# Designing a nanobody against a SnoaL-like protein

The target was a SnoaL-like protein from Gammaproteobacteria: MPLNKSTIDRFMALFNENRPDVDALMEECYSSQVLFRDPLVERRGRKALARYLKDAYANVIRCEFDYGEPVRGSRQVTIPWTMTLEHRRLARGAPIHVDGITLLQGDTDSIEYHRDYYDAGQLIYENVPLLGSVIRWIRRQAA

The starting nanobody, numbered sequentially along its chain: QVQLQESGGGLVQAGGSLRLSCAASGNIKSIRQGGWYRQAPGKEREFVAAIISGTTPIYADSVKGRFTISRDNAKNTVYLQMNSLKPEDTAVYYCASAIFKYWGQGTQVTVSS

Every structure and effect here came from computer prediction, and none from an assay.

## 1. p.Pro57Thr and p.Ile99Leu

Let's begin with the binder's CDR3, where Ile99 rested against target Asp66, Trp81 and Thr82. Pro57, in CDR2, had no lasting contact.

The mutant came out ahead in the prediction and became the parent. Leu99 traded target Thr82 for Pro80 and formed a backbone-to-backbone hydrogen bond with target Glu69. Leucine branches farther from the backbone and perhaps fitted better, though Thr57, still without contacts, may have contributed.

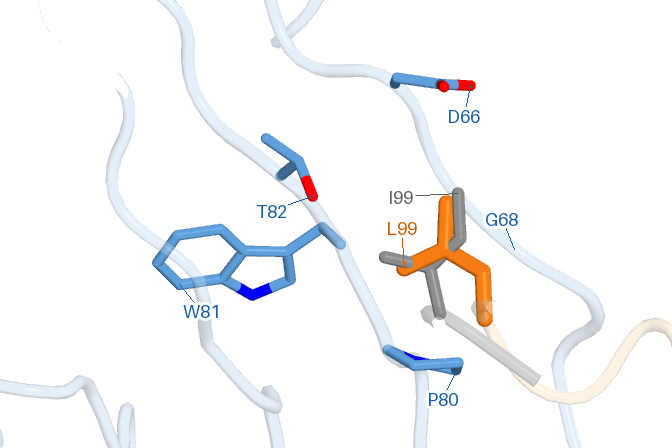
The p.Ile99Leu mutation beside target Asp66, Pro80 and Trp81, with the old side chain gray, the new one orange and the target blue. Here and below, any dashes link polar atoms that lie close in one sampled model; only those that persist from model to model count as bonds in the text.

## 2. p.Gly34Val

Gly34, in the binder's CDR1, had no regular partner on the target.

Predicted affinity rose, and valine was carried forward. The contacts didn't explain why: Val34 gained none, and binder Ile52 lost target Tyr118. Replacing a flexible glycine may have steadied the nanobody itself.

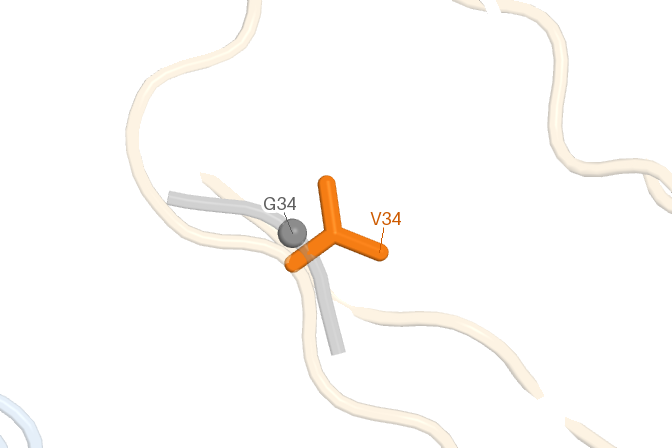
The p.Gly34Val mutation, with no target residue near enough to draw.

## 3. p.Ile52Lys and p.Leu99Val

Binder Ile52, in CDR2, lay against target Ile101, while Leu99 met target Gly68, Glu69, Pro80 and Trp81.

The pair brought a large predicted loss, and the model could not place the binder reliably. A charge beside a hydrophobic strand residue could be responsible, as could the shorter reach of valine.

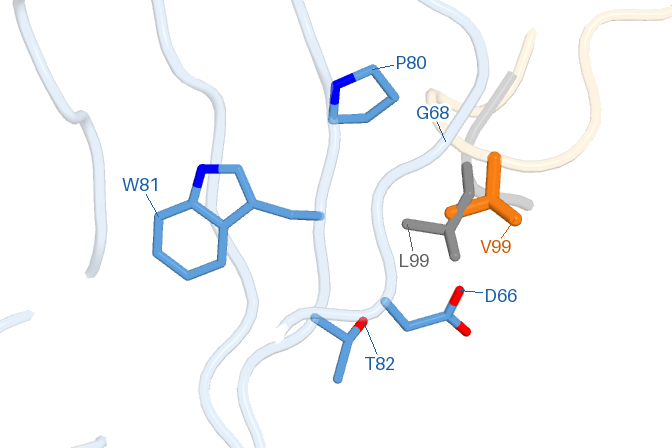
The p.Leu99Val mutation, overlaid on the parent's pose near target Pro80 and Trp81.

## 4. p.Arg32Lys

In the binder's CDR1, Arg32 formed a salt bridge with target Asp99.

The swap was predicted to be harmless but no improvement, so the parent stayed. Lys32 only brushed the aspartate, and binder Ile52 regained target Tyr118. Apparently the salt bridge was dispensable, at least with the positive charge retained.

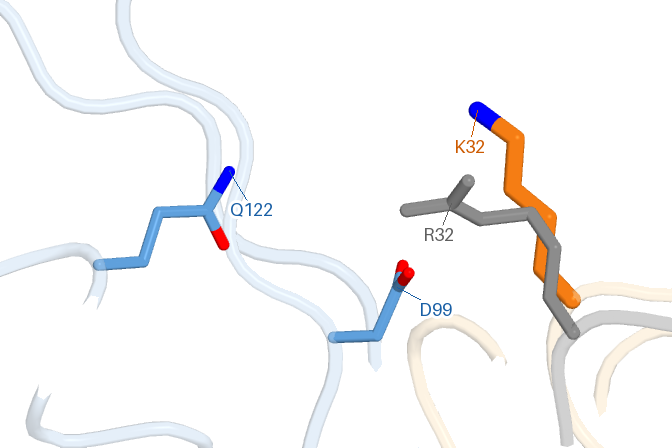
The p.Arg32Lys mutation near target Asp99 and Gln122.

## 5. p.Ile52Asn

Here the only change was to binder Ile52, the neighbor of target Ile101.

Predicted affinity fell sharply, and no dependable pose emerged. Asparagine is close to isoleucine in size but polar, which suggested that this spot needed a hydrocarbon side chain.

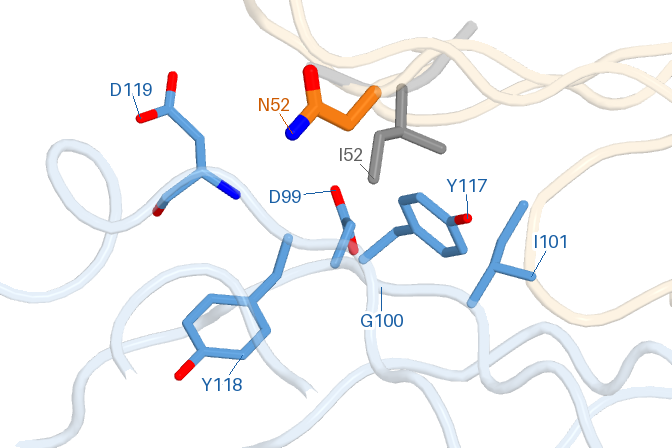
The p.Ile52Asn mutation facing target Gly100, Ile101 and Tyr117.

## 6. p.Thr56Arg and p.Leu99Lys

Thr56, in the binder's CDR2, grazed target Asp119, and Leu99 sat against target Gly68, Pro80 and Trp81.

This mutant finished far behind in the prediction, with its placement uncertain. Lysine's charge plausibly suited the proline and tryptophan poorly, but we can't separate its effect from the arginine's.

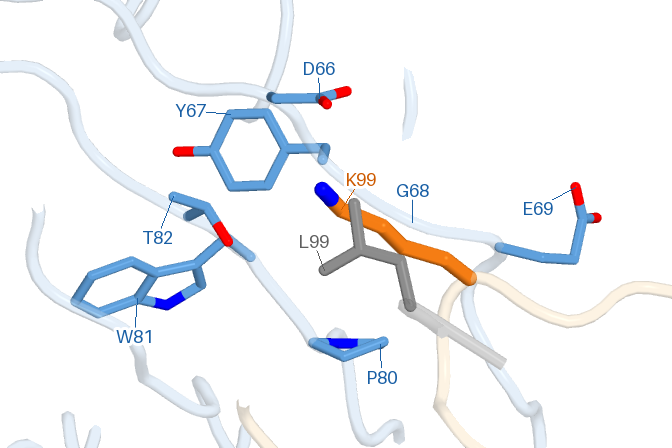
The p.Leu99Lys mutation, superimposed on the parent's pose by target Asp66, Pro80 and Trp81.

## 7. p.Ile52Val, p.Ile58Tyr, p.Leu99Phe and p.Phe100Tyr

In the binder's CDR2, Ile52 and Ile58 both touched target Ile101, and Ile58 also reached Tyr117. In CDR3, Leu99 and Phe100 shared target Pro80, with Phe100 also covering Val71.

Together, the mutations were expected to hurt badly, and the model found no trustworthy arrangement. Three of them added bulk, so crowding was a reasonable suspect.

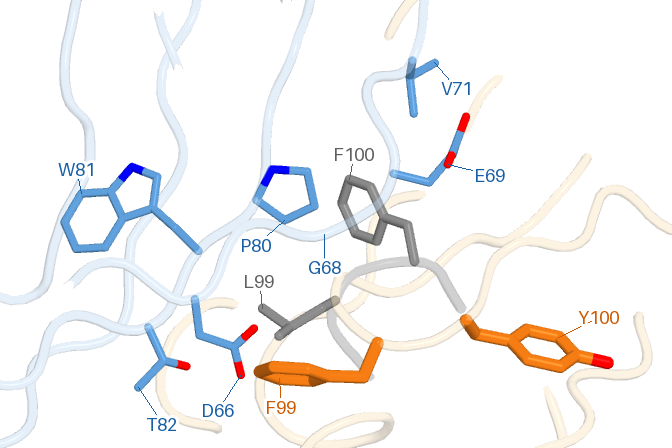
The p.Leu99Phe and p.Phe100Tyr mutations around target Val71, Pro80 and Trp81.

## 8. p.Phe100Asn

Now consider binder Phe100 alone, its ring lying against target Val71 and Pro80.

The result was a predicted gain, giving us a new parent. Asn100 kept Pro80 and hydrogen-bonded to the backbone of target Glu69. In the binder's framework, Arg45 picked up target Val71, while Tyr37 and Glu44 lost hydrogen bonds to target Thr78 and Ser74, respectively. A small amide probably suited the loop's backbone better than a ring did.

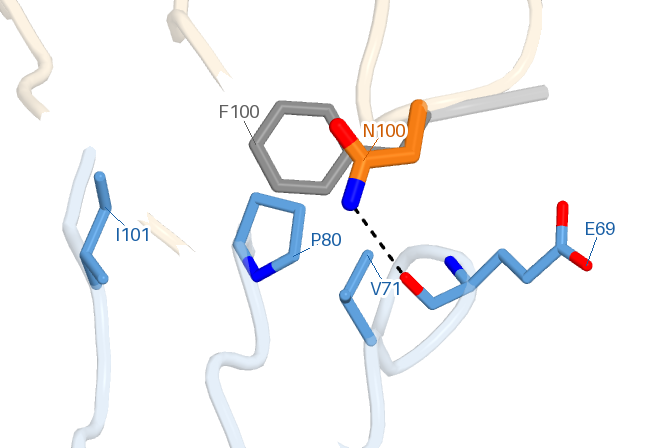
The p.Phe100Asn mutation beside target Glu69, Val71 and Pro80.

## 9. p.Ile52Val

In this parent, binder Ile52 spanned target Asp99, Gly100 and Ile101.

The prediction was essentially unchanged, and isoleucine stayed. Val52 let go of Gly100 but held the other two. Set against the asparagine result, this suggested that hydrophobic character mattered more than exact size.

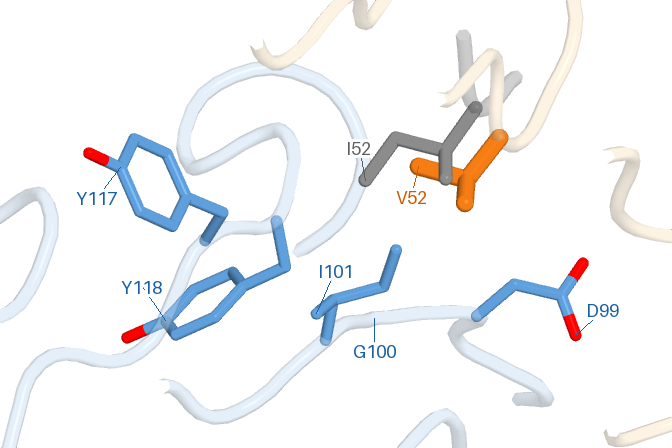
The p.Ile52Val mutation over target Asp99, Gly100 and Ile101.

## 10. p.Gln33Trp

Gln33, in the binder's CDR1, made only glancing contact with target Pro80, Trp81, Gly100 and Ile101.

Tryptophan was predicted to be harmful and was dropped. It leaned on target Pro80, and binder Phe47 gained target Ile101. However, binder Ile52 lost that same residue, and Tyr37 lost target Thr78. The big ring may have pushed its neighbors out of position.

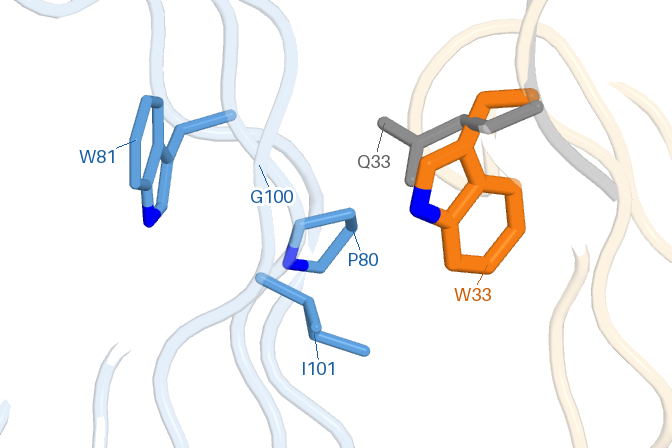
The p.Gln33Trp mutation near target Pro80, Trp81 and Ile101.

## 11. p.Ile28Ser, p.Gln33Ile, p.Ile58Val and p.Ala98Gly

Binder Ile28 in CDR1 and Ala98 in CDR3 had no stable contacts. Gln33 skimmed the target's strands, and Ile58 touched target Ile101 and Tyr117.

This combination came out ahead in the prediction, and all four mutations passed into the parent. Ile33 settled against target Pro80, Asp99 and Ile101, while Val58 kept only Tyr117. Framework Glu46 gained target Gly73 and hydrogen bonds to Ser74. A compact hydrophobic residue at 33 was an appealing explanation, but no mutant isolated it.

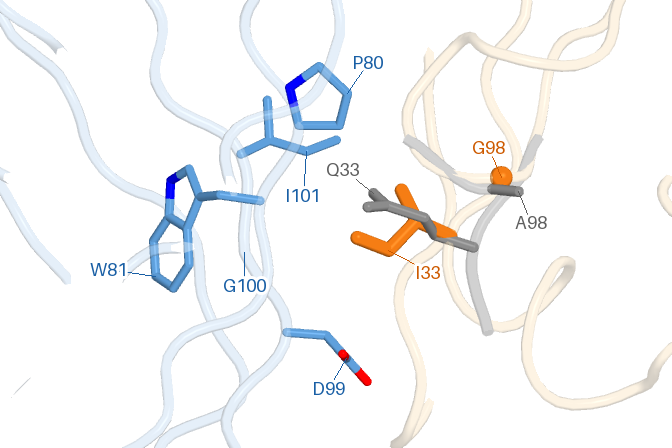
The p.Gln33Ile and p.Ala98Gly mutations, with target Pro80, Asp99 and Ile101.

## 12. p.Ser53Thr and p.Leu99Gly

Ser53, in the binder's CDR2, hydrogen-bonded to target Asp99. Binder Leu99 covered target Asp66, Gly68, Pro80 and Trp81.

Predicted affinity fell. Thr53 gave up the hydrogen bond and touched target Asp119, while Gly99 retained only the backbone bond to target Glu69. Losing leucine's packing seemed the likelier cost, although the two changes came together.

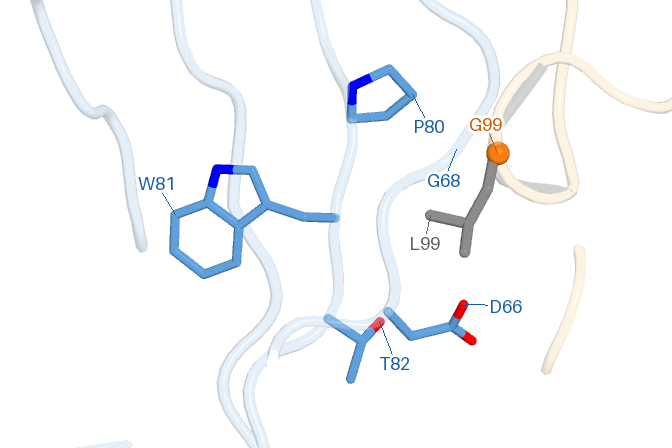
The p.Leu99Gly mutation beside target Asp66, Gly68, Pro80 and Trp81.

## 13. p.Ala50Lys and p.Gly54Leu

These small CDR2 residues of the binder made light contact, Ala50 with target Ile101 and Gly54 with target Asp119.

Enlarging both produced a steep predicted loss and left the pose unresolved. One possibility was that a long, charged lysine had no room beside the hydrophobic Ile101.

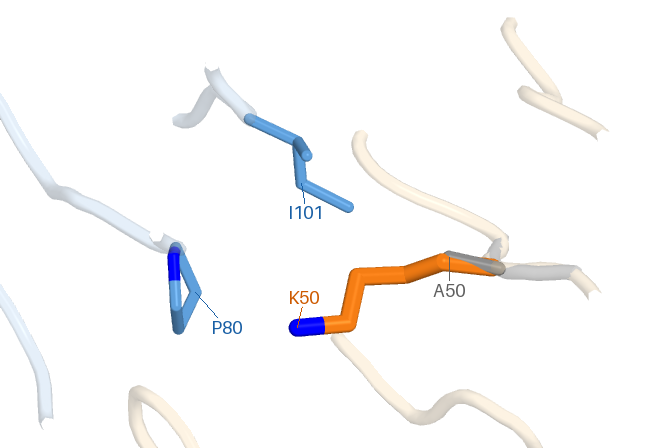
The p.Ala50Lys mutation, laid onto the parent's pose near target Pro80 and Ile101.

## 14. p.Lys29Ser, p.Ser53Gly, p.Gly54Asp and p.Thr55Arg

Binder Lys29 in CDR1 and Thr55 in CDR2 had no persistent partners. Ser53 bonded to target Asp99, and Gly54 brushed target Asp119.

The mutant drew level in the prediction, so the parent remained. None of the new residues engaged the target consistently. The serine's hydrogen bond thus looked expendable, which pointed further toward Gly99 as the trouble in mutant 12.

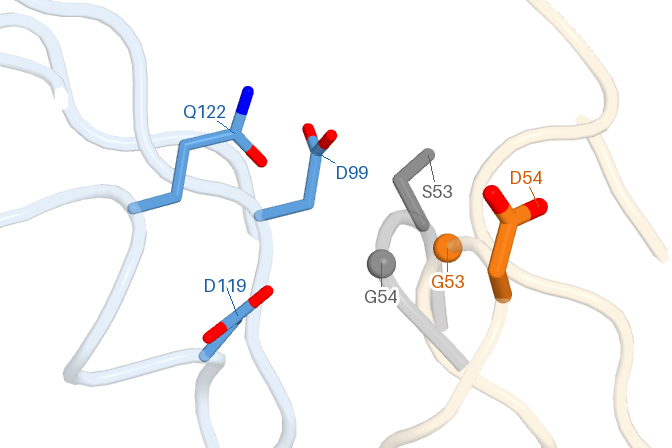
The p.Ser53Gly and p.Gly54Asp mutations near target Asp99, Asp119 and Gln122.

## 15. p.Ile33Tyr, p.Ala50Gly, p.Gly54Ser and p.Asn100Gln

Binder Ile33 rested on target Pro80, Asp99 and Ile101, and Asn100 bonded to the backbone of target Glu69. Ala50 and Gly54 lightly touched target Ile101 and Asp119, respectively.

This set was predicted to be very harmful, with no convincing docking. Tyrosine may have crowded position 33 as tryptophan seemed to, or glutamine may have overshot the hydrogen bond.

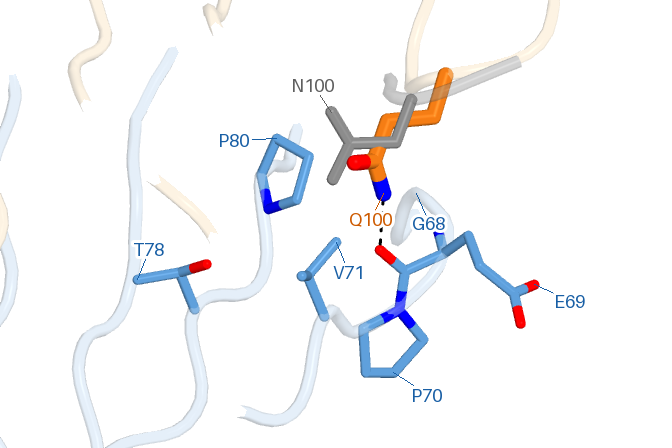
The p.Asn100Gln mutation by target Glu69, Val71 and Pro80.

## 16. p.Lys29Asp and p.Gly54Asp

Again, binder Lys29 had no regular contact, and Gly54 just reached target Asp119.

Predicted affinity held steady, and neither mutation was kept. Neither aspartate made lasting contact, so these peripheral positions probably left the charges in solvent.

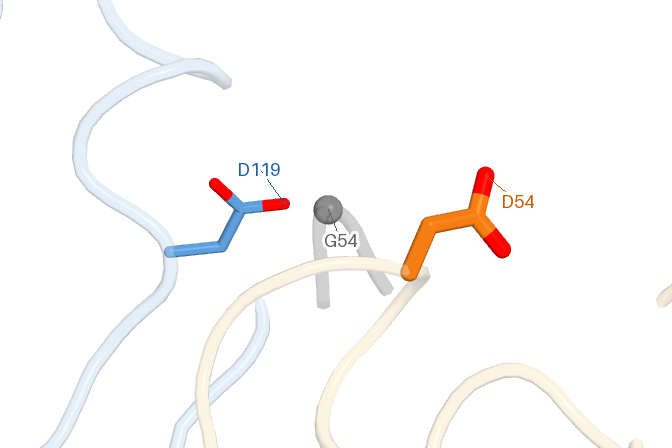
The p.Gly54Asp mutation near target Asp119.

## 17. p.Arg32Asp, p.Ile52Leu, p.Gly54Lys and p.Asn100Arg

Binder Arg32 was salt-bridged to target Asp99, and Ile52 stretched across target Asp99, Gly100, Ile101 and Tyr117. Gly54 grazed target Asp119, and Asn100 engaged target Glu69 and Pro80.

The mutant fell far behind in the prediction. Asp32 now put a negative charge beside target Asp99, which Leu52 no longer touched. Lys54 met target Asp119, and Arg100 added hydrogen bonds to target Thr78, yet framework Tyr37, Glu44 and Arg45 lost contacts. Charge repulsion and a displaced framework could both have contributed.

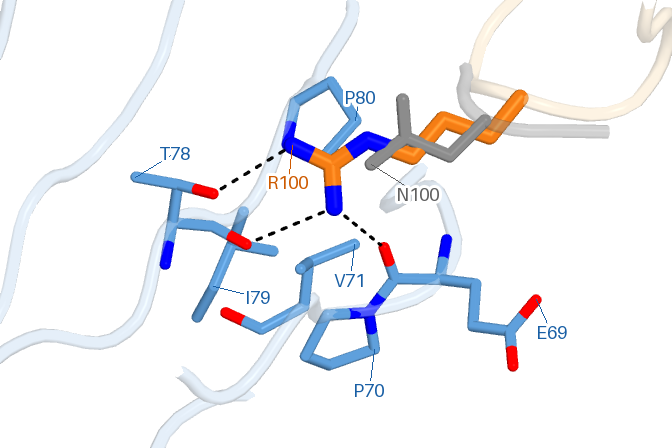
The p.Asn100Arg mutation among target Glu69, Val71, Thr78 and Pro80.

## 18. p.Leu99Tyr

Binder Leu99 lay against target Asp66, Gly68, Pro80 and Trp81, its backbone bonded to target Glu69.

Tyrosine caused a large predicted loss. It kept the backbone bond, Pro80 and Trp81, reached target Thr82 and hydrogen-bonded to target Asp99, but left Asp66 and Gly68. Framework Tyr37 lost target Thr78, and Glu44 and Glu46 lost target Gly73. The larger ring probably shifted the binder, costing more than its new bond returned.

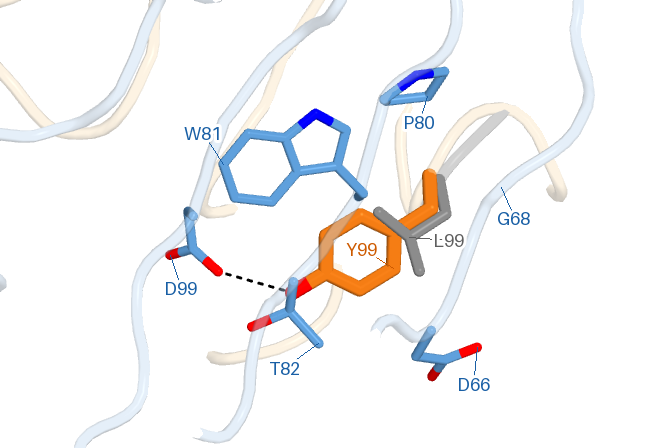
The p.Leu99Tyr mutation with target Pro80, Trp81, Thr82 and Asp99.

## What the predictions favored

The best design was mutant 11, far ahead of the start in the prediction and with a confidently modelled interface.

Its sequence was: QVQLQESGGGLVQAGGSLRLSCAASGNSKSIRIVGWYRQAPGKEREFVAAIISGTTTVYADSVKGRFTISRDNAKNTVYLQMNSLKPEDTAVYYCASGLNKYWGQGTQVTVSS

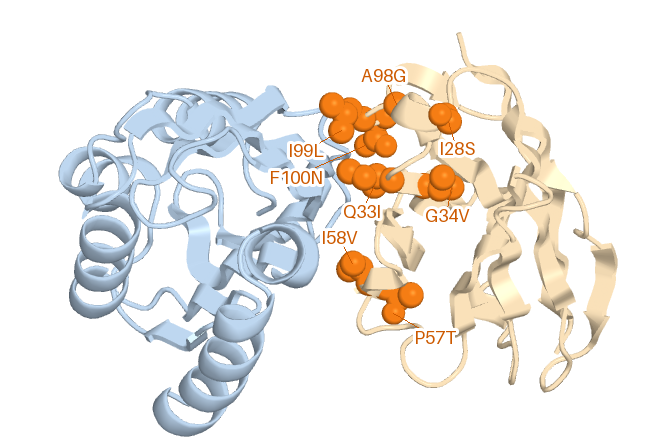
The final complex, with the target pale blue, the binder pale orange and side chains that differ from the start as orange spheres.

So what did this target want? In the binder's CDR3, the predictions favored leucine at 99 against target Pro80 and Trp81, and a small polar asparagine at 100, bonded to the backbone of target Glu69. Around target Ile101, they favored compact hydrophobic side chains: isoleucine or valine at binder position 52 and, less certainly, isoleucine at 33. Valine at 34 was predicted to help without any lasting contact.

The binder's framework carried part of the interface too, with Tyr37, Glu44 through Phe47, and Trp103 covering the target's stretch from Val71 to Thr78. Binder position 32 accepted either arginine or lysine near target Asp99, while 29 and 53 through 55 tolerated several changes.

The predictions argued against large aromatics at binder positions 33 and 99, a polar residue at 52 and, more tentatively, an acid at 32 or a long side chain at 50 or 100. Above all, they disfavored new hydrogen bonds that came with bulk and disturbed the surrounding fit.